The starting design is a 122-residue nanobody (VHH), modelled with its CDR3 loop lying along a β-strand of the target, S-adenosylmethionine decarboxylase proenzyme from Verrucomicrobiota. All structures and binding outcomes here are computed predictions, not laboratory measurements.

Target: MGTHILVELNDCPEKLLVEKSALQEALVESANQAGATVVKPVFHQFSPHGLSGVVVIAESHIAVHTWPEYNYAAIDIFTCGDPDVAHRIQSEIEARFAPARSSVRVLSRGPNLP

Starting binder: EVQLVESGGGLVQPGRSLTLSCAASGFPIRLGTTGWYRQAPGKQRELVAAINNVEIKYADSVKGRFTISRDNAKNSIYLQMNSLRPEDTALYYCALQDTRRIGGILIIDKYWGQGTQVTVSS

Backbone model:
Amino acid sequence: MGTHILVELNDCPEKLLVEKSALQEALVESANQAGATVVKPVFHQFSPHGLSGVVVIAESHIAVHTWPEYNYAAIDIFTCGDPDVAHRIQSEIEARFAPARSSVRVLSRGPNLP
Amino acid sequence: EVQLVESGGGLVQPGRSLTLSCAASGFPIRLGTTGWYRQAPGKQRELVAAINNVEIKYADSVKGRFTISRDNAKNSIYLQMNSLRPEDTALYYCALQDTRRIGGILIIDKYWGQGTQVTVSS
């Protein structure tokens, strides 16, 4: 049973959307502050713009795609562990990205499994 | 389109009072949780006060000095700040959170204003 949190971050300052090292640090630190165990970050910088990345955590992962041209980022948080960890990661990420508007959808994964 | 516009900030002396206002449009504030946050230079944004139909919350550092209220007819949120101290100096943000459940999916939308500066100094 897992918790999947889909996060829309709108009207974000540009720095985290364009700088790979800044984005990686923000997501890794968000996971650490939320009590998750970071295993491995993997990030890629696209040309001419945009970043994609995954932070593997012991309970699953955080994924991100950025569209600097729209001041927008899309984030997935998936955890098989404590749902409160996923919600804390989401809260840490929102604080760091400082969007003027966010939208979050919370879904259950594997609800019918024995 | 949801918009939040803060006003009422300024430079005031310690011990004085100030009232912040936040005009909301695009969403009836009675249906959500609204609040005030502040961010001093070099610090993280922190909750000051929040209000919804169930409860009012205050940060410990402002209890007894600050009062949050809202006027649903004017769709506006207020923060009365009494006995101001230099440590209250910060950029103050109005925030609105709309939480709802549609088809078993929890949806949380959050909106922020641009902030209004409060400076408490001799």

Numbering is sequential along each chain, rather than by an antibody scheme. The binder's L106, I108, K110 and W112 form backbone hydrogen bonds with the target's V106, V104, S102 and A100, respectively, like neighbouring strands in a sheet. Between these rungs, binder D109 hydrogen-bonds to target S103 and binder Y111 rests on target R101, while binder I105 meets target R105. Each step changes the best design so far, called the parent.

## Step 1: I56T

Binder I56, in CDR2, has no lasting target contact. Is I56T worth synthesizing for tighter binding?

Result: Probably not; predicted binding looks unchanged, and the parent stays. Threonine makes no lasting contact either, which probably explains the indifference.

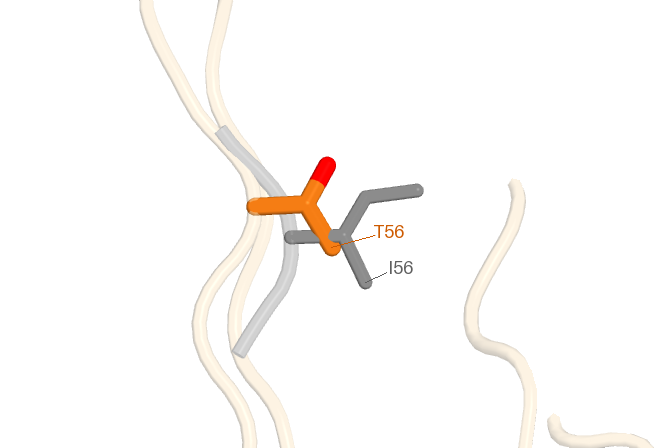
I56T, with the old side chain gray and the new one orange; target residues, otherwise blue, are too distant to draw. Dashes in these pictures mark polar contacts in a single prediction; a bond that most other predictions lack is treated as absent in the text.

## Step 2: T99S

Binder T99 lies in CDR3, without steady contact with the target. Would the nanobody bind better or worse after T99S?

Result: Far worse, by prediction. The variant cannot be placed reliably on the target. Interface contacts do not explain this, though threonine's methyl group may help shape the loop.

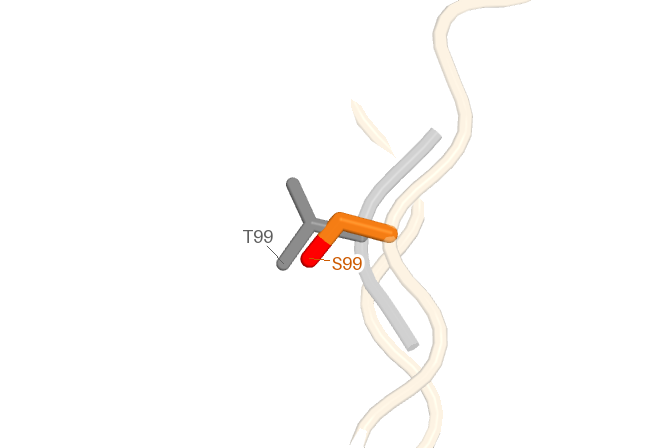
T99S, with no target residue near enough to draw.

## Step 3: R30E

Binder R30, in CDR1, does not consistently touch the target. Should the charge reversal R30E go into an affinity-maturation round?

Result: Optional; computed binding seems unaffected, and the parent is retained. Glutamate also stays out of contact, so this charge appears to matter little.

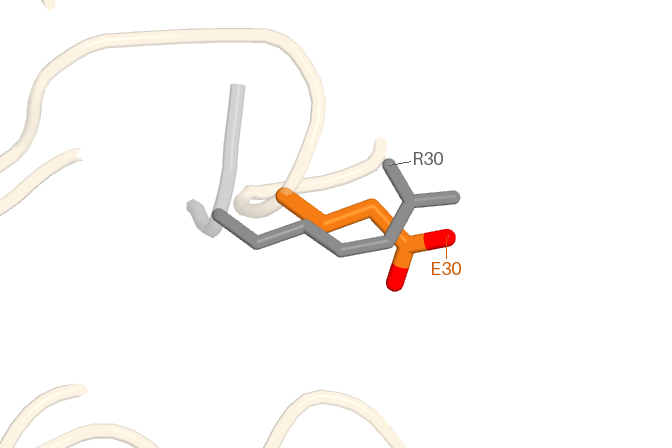
R30E, with no target residue in drawing range.

## Step 4: I107N

Binder I107, in CDR3, just brushes target V104 and R105. Suppose I107N were present: would this be a poorer binder?

Result: Yes, a much poorer one is predicted, with no dependable binding position. Asparagine favors strands less than β-branched isoleucine does, so it may unsettle the segment that pairs with the target.

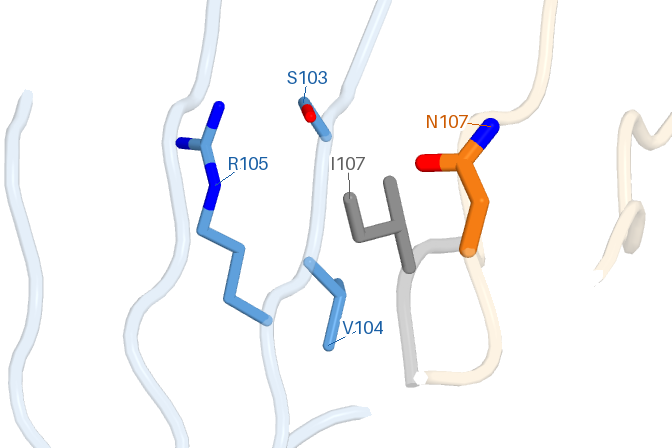
I107N, laid onto the parent's pose, with target S103, V104 and R105.

## Step 5: D109E/K110S

In CDR3, D109 hydrogen-bonds to target S103, and K110 pairs with the backbone of target S102. Is D109E/K110S likely to gain or lose affinity?

Result: It is predicted to gain affinity and becomes the parent. Both bonds persist, and the longer E109 also rests against S103. That contact may help, as may a smaller residue at 110, but this step cannot separate the two.

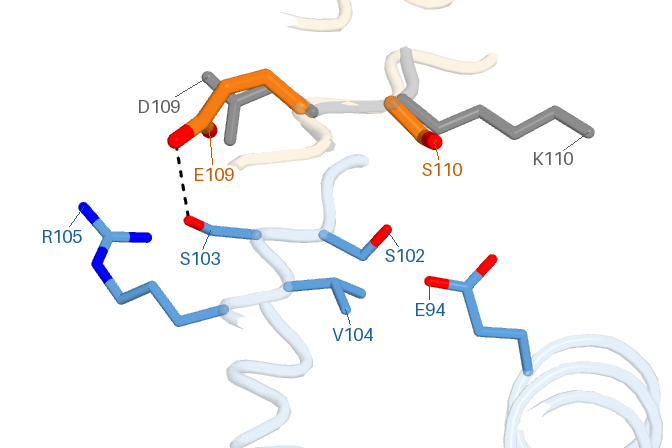
D109E/K110S with target E94 and S102 through R105.

## Step 6: S110P

Binder S110 now makes the backbone bond to target S102. Would binding be better or worse after S110P?

Result: Much worse, according to the model, which finds no convincing placement. Proline lacks a backbone NH and restricts the chain's angles, probably breaking the strand pairing.

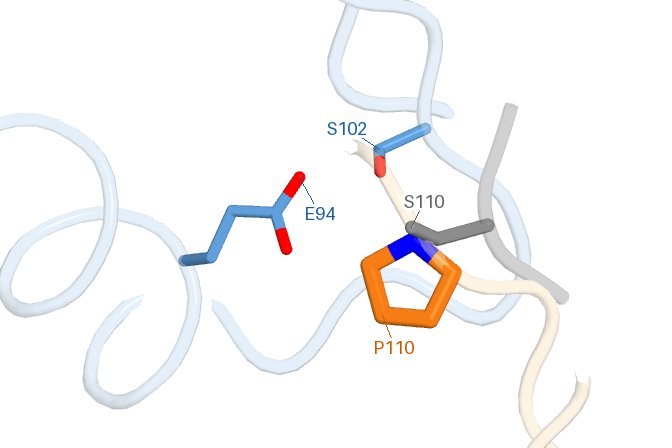
S110P, superimposed on the parent's pose, with target E94 and S102.

## Step 7: L106Y

Binder L106, in CDR3, lies against target V106 and bonds to its backbone. Does L106Y merit synthesis as a route to tighter binding?

Result: No, it is expected to bind worse. Tyrosine keeps both interactions, and binder I108 gains contact with target V104, so the contacts leave the decline unexplained. The ring may be too bulky for this spot.

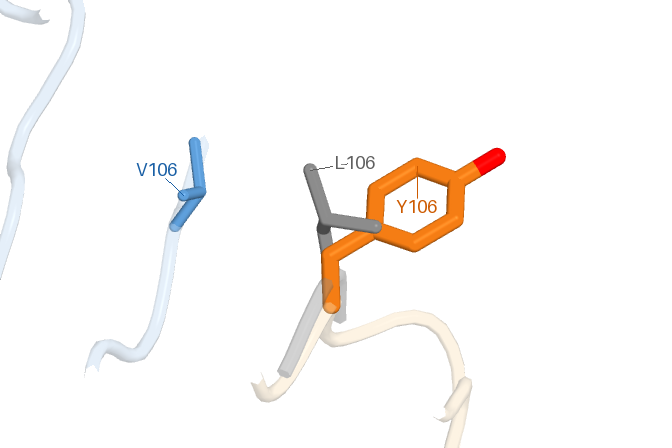
L106Y beside target V106.

## Step 8: E109H/S110Y

Binder E109 touches and hydrogen-bonds to target S103, while S110 pairs with target S102. Should E109H/S110Y enter affinity maturation?

Result: No; it seems to undermine predicted binding. Y110 keeps the backbone bond, and both it and I108 gain contact with target V104. However, H109 touches S103 without a hydrogen bond, and binder W112 loses its packing against target A100. These losses may outweigh the gains, though neither substitution can be blamed alone.

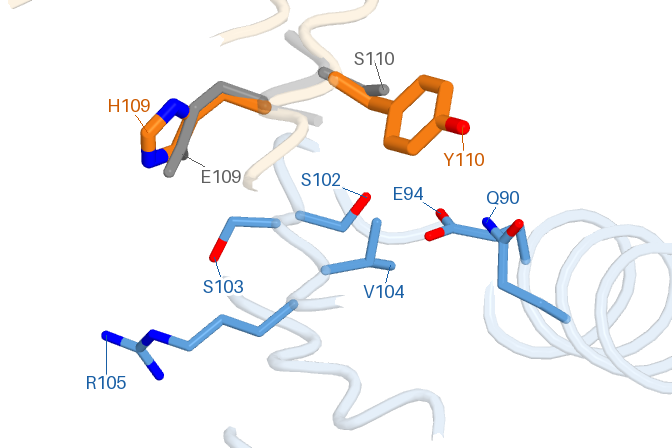
E109H/S110Y with target Q90, E94 and S102 through R105.

## Step 9: L31D

Binder L31 is a hydrophobic CDR1 residue with no persistent target contact. With L31D present, would the nanobody become a poorer binder?

Result: No, a better one is predicted, and it becomes the parent. D31 makes no steady contact itself, but the binder's framework now engages: Q44 meets target A95 and R96 in a helix, and R45 meets target A98 in the following loop. The effect seems indirect, and the contacts do not reveal its route.

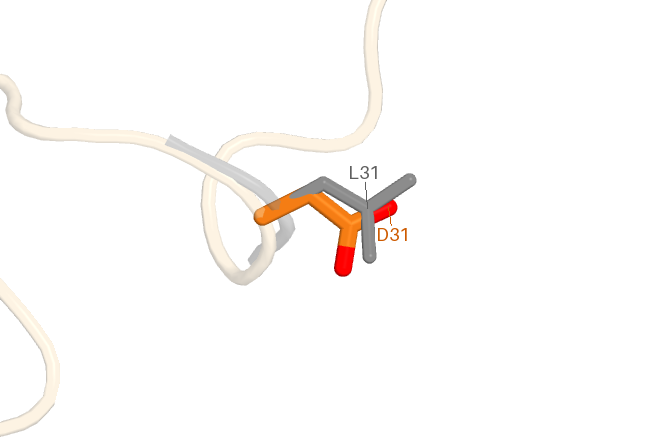
L31D, with no target residue close enough to show.

## Step 10: I108V

Binder I108, in CDR3, pairs with the backbone of target V104. Is affinity likely to rise or fall with I108V, one carbon shorter?

Result: It is expected to fall. The backbone bond survives, but binder Q44 loses contact with target A95, and binder R45 loses a hydrogen bond to the backbone of target P99. Isoleucine's extra bulk may help seat the framework.

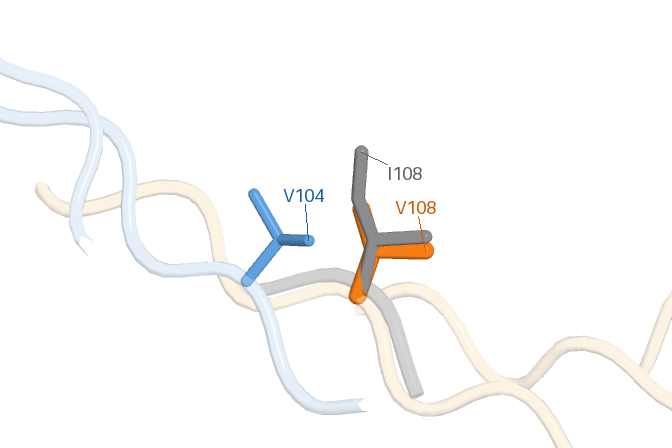
I108V beside target V104.

## Step 11: S110K

Binder S110 bonds to the backbone of target S102, and S110K restores the starting lysine. Is this variant worth making for tighter binding?

Result: No, its predicted binding is far worse. The backbone pairing holds, but target P99 loses both its hydrogen bond from binder R45 and its contact with binder W112. This isolates serine's value in this parent and suggests that a long side chain disturbs the neighbouring fit.

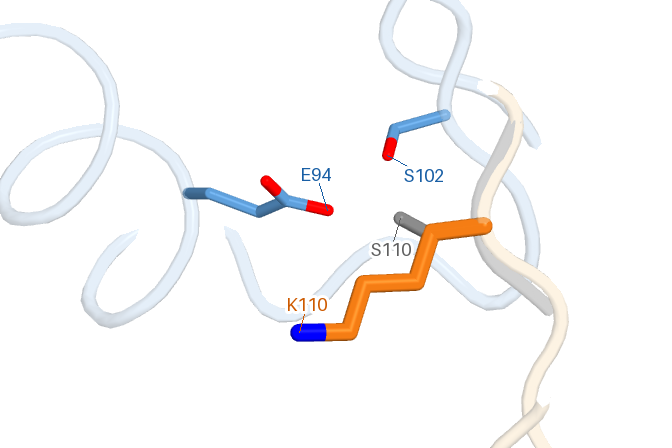
S110K with target E94 and S102.

## Step 12: E109D/S110K

Binder E109 and S110 engage target S103 and S102. Would the nanobody bind better or worse after E109D/S110K, which restores both starting residues?

Result: Worse, the prediction suggests. Both hydrogen bonds remain, but D109 no longer nestles against S103. Binder Q44 leaves target A95 and R96, and R45 loses its bond to target P99. The drop is smaller than with S110K alone, so it does not establish that glutamate beats aspartate.

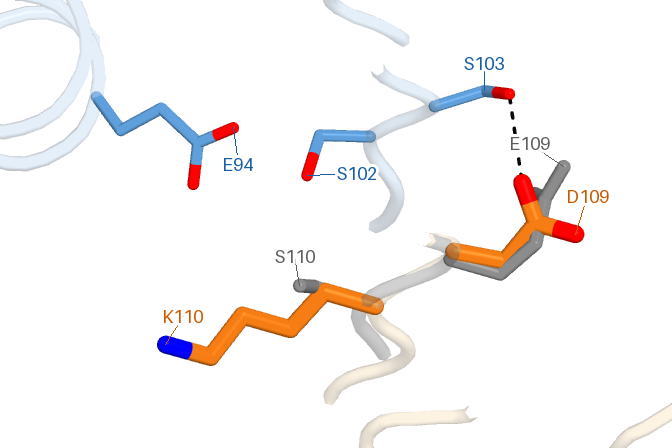
E109D/S110K with target E94, S102 and S103.

## Step 13: S110I

Binder S110, paired with target S102, is small and polar, whereas isoleucine is branched and hydrophobic. Does S110I belong in the maturation round?

Result: No; it severely weakens modelled binding. The backbone bond stays, but binder W112 loses contact with target P99. Isoleucine generally suits strands, so its bulk or lack of polarity is the likelier problem.

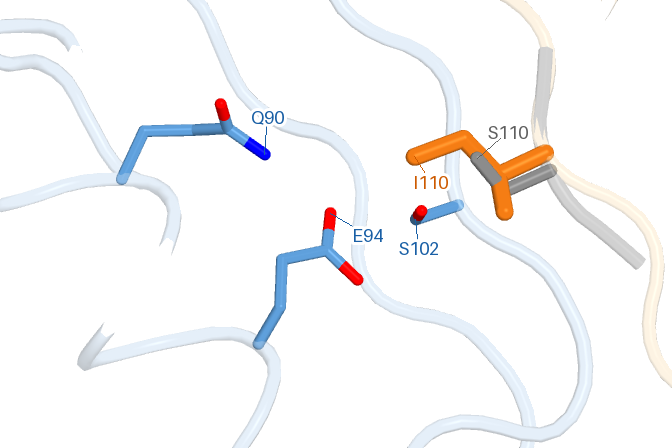
S110I with target Q90, E94 and S102.

## Step 14: G104A

Binder G104 precedes the paired stretch of CDR3 and has no regular target contact. Suppose G104A were present: would binding be poorer?

Result: Yes, poorer binding is predicted. Alanine only grazes target V106. Glycine may allow a bend in the loop that alanine finds costly.

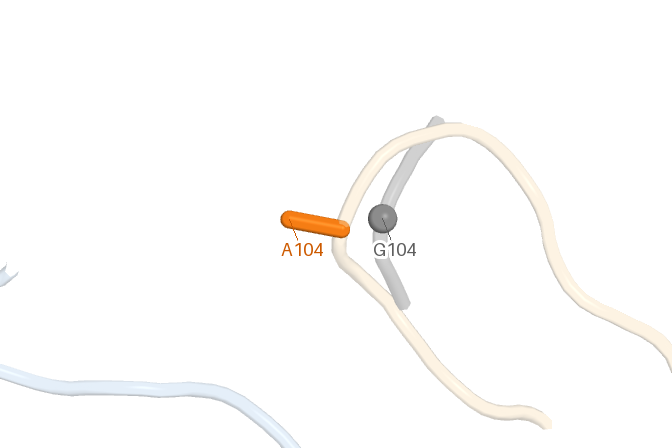
G104A, with no target residue near enough to display.

## Step 15: L106T

Binder L106 sits against target V106, with their backbones hydrogen-bonded. Is L106T likely to gain or lose affinity?

Result: A gain is predicted, and this variant becomes the parent. Threonine preserves both interactions, and binder W112 adds contact with target R101. A compact, β-branched side chain may support the strand here better than leucine or tyrosine.

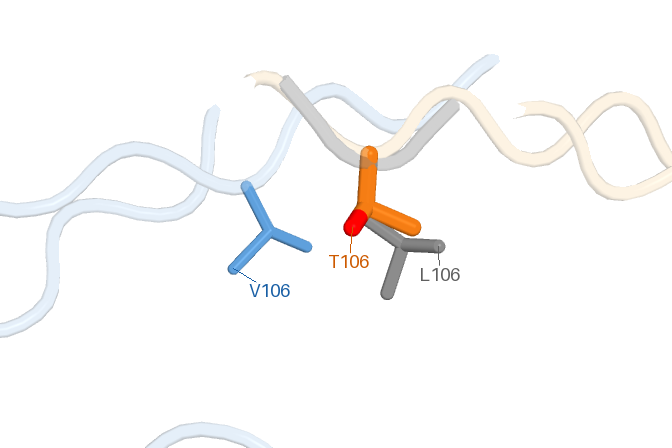
L106T beside target V106.

## Step 16: T106G

Binder T106 now supplies the packing and backbone bond at target V106. Would binding be better or worse after T106G?

Result: Far worse in the model, with no reliable bound arrangement. Glycine removes the side chain and loosens the backbone, suggesting that smallness alone is not enough here.

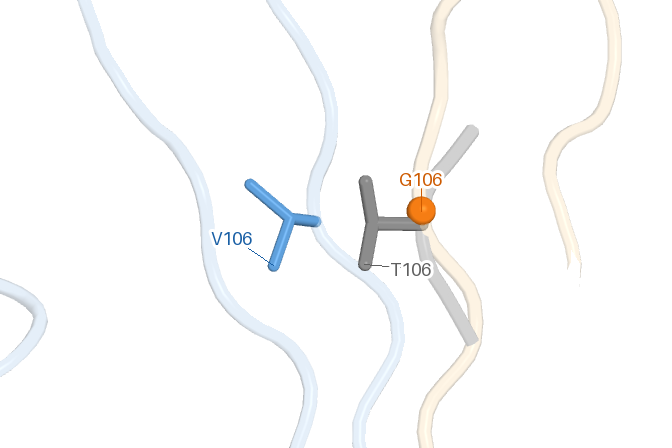
T106G beside target V106.

## Step 17: E109H

Binder E109 both rests on and hydrogen-bonds to target S103. Is E109H alone worth synthesizing for tighter binding?

Result: No, it is predicted to bind much worse. Histidine keeps a hydrogen bond but loses the packing. Binder Q44 also parts from target A95 and R96, and R45 loses a backbone bond to target A95. Glutamate's flexibility, or its negative charge near target R105, may suit this position better.

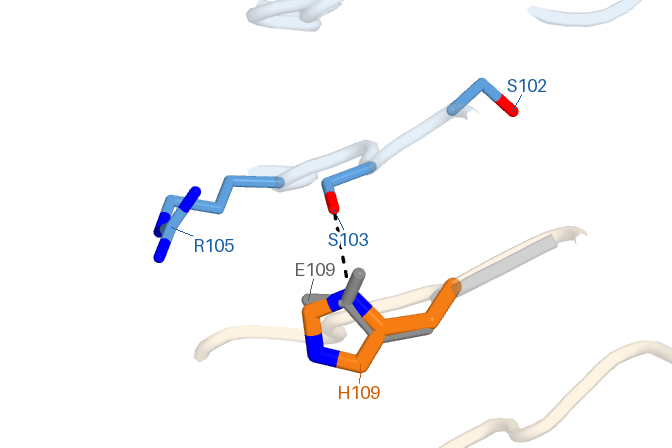
E109H with target S102, S103 and R105.

## Step 18: I107E/E109Y

In this parent, binder I107 leans on target R105, and E109 touches and bonds to target S103. Should I107E/E109Y go into affinity maturation?

Result: No; computed binding drops sharply. E107 keeps the contact with R105 and adds a salt bridge, while Y109 touches S103 without the hydrogen bond. Either substitution could be responsible, but a new charge pair evidently does not guarantee improvement.

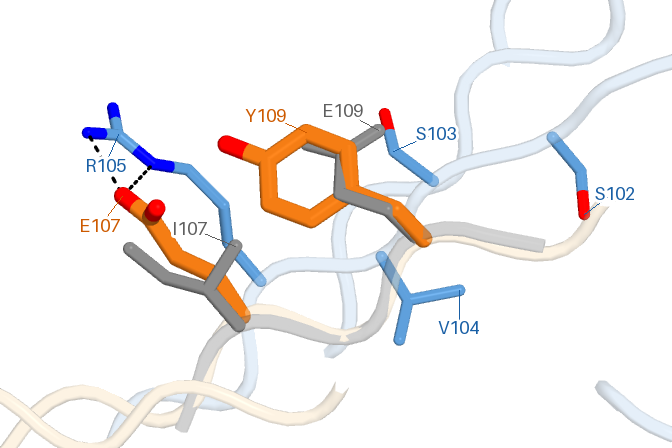
I107E/E109Y with target S102 through R105.

## Step 19: I107T/S110R

Binder I107 contacts target R105, and S110 pairs with target S102. With I107T/S110R present, would this be a poorer binder?

Result: Yes, a far poorer one is expected. R110 keeps the backbone bond and adds a hydrogen bond to target Q90 and a salt bridge to target E94, which also bonds to binder W112. Yet T107 only skims target S103, V104 and R105. Binder Q44 loses contact with target A95, and R45 loses its hold on target A95 and A98. The new polar contacts may come at the expense of the overall fit, though the two substitutions' effects are not separated.

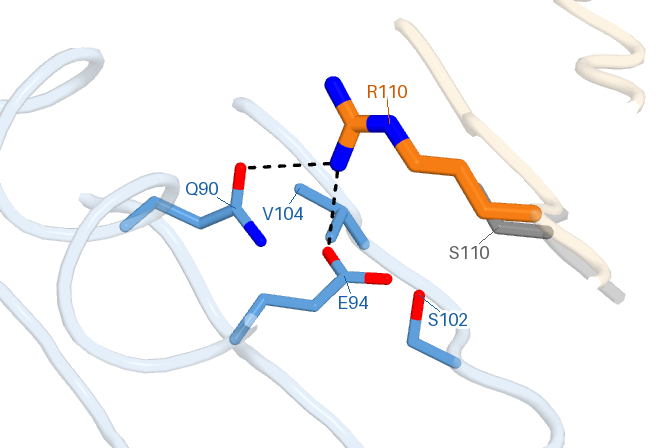
The S110R substitution with target Q90, E94, S102 and V104.

## What this target wants

The best design comes from step 15 and carries L31D/L106T/D109E/K110S. It is predicted to bind far better than the start, with a confidently modelled interface.

Final binder: EVQLVESGGGLVQPGRSLTLSCAASGFPIRDGTTGWYRQAPGKQRELVAAINNVEIKYADSVKGRFTISRDNAKNSIYLQMNSLRPEDTALYYCALQDTRRIGGITIIESYWGQGTQVTVSS

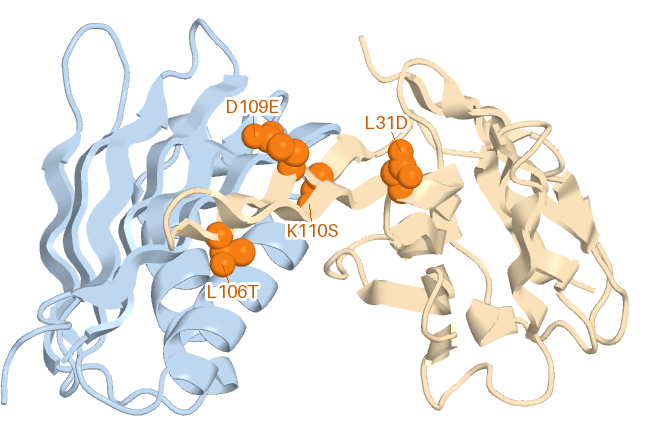
The final complex, with the target pale blue, the binder pale orange and side chains that differ from the start as orange spheres.

The predictions favor a binder that pairs its backbone with the target's strand, through T106, I108, S110 and W112 opposite target V106, V104, S102 and A100. Binder I105, I107 and Y111 add packing against target L107, R105 and R101, respectively, and W112 covers target P99 through R101. Framework residues Q44 and R45 hold the adjoining helix end and loop, contacts that often fade in poorer variants.

Among the residues tried, the predictions favor compact, branched threonine at binder position 106, isoleucine at 107 and 108, an acidic side chain at 109 and small serine at 110. Away from direct contact, they favor D31, T99 and G104. They argue against proline or bulk at 110, glycine or tyrosine at 106, asparagine at 107 and histidine at 109, and against gaining a salt bridge at the cost of existing contacts.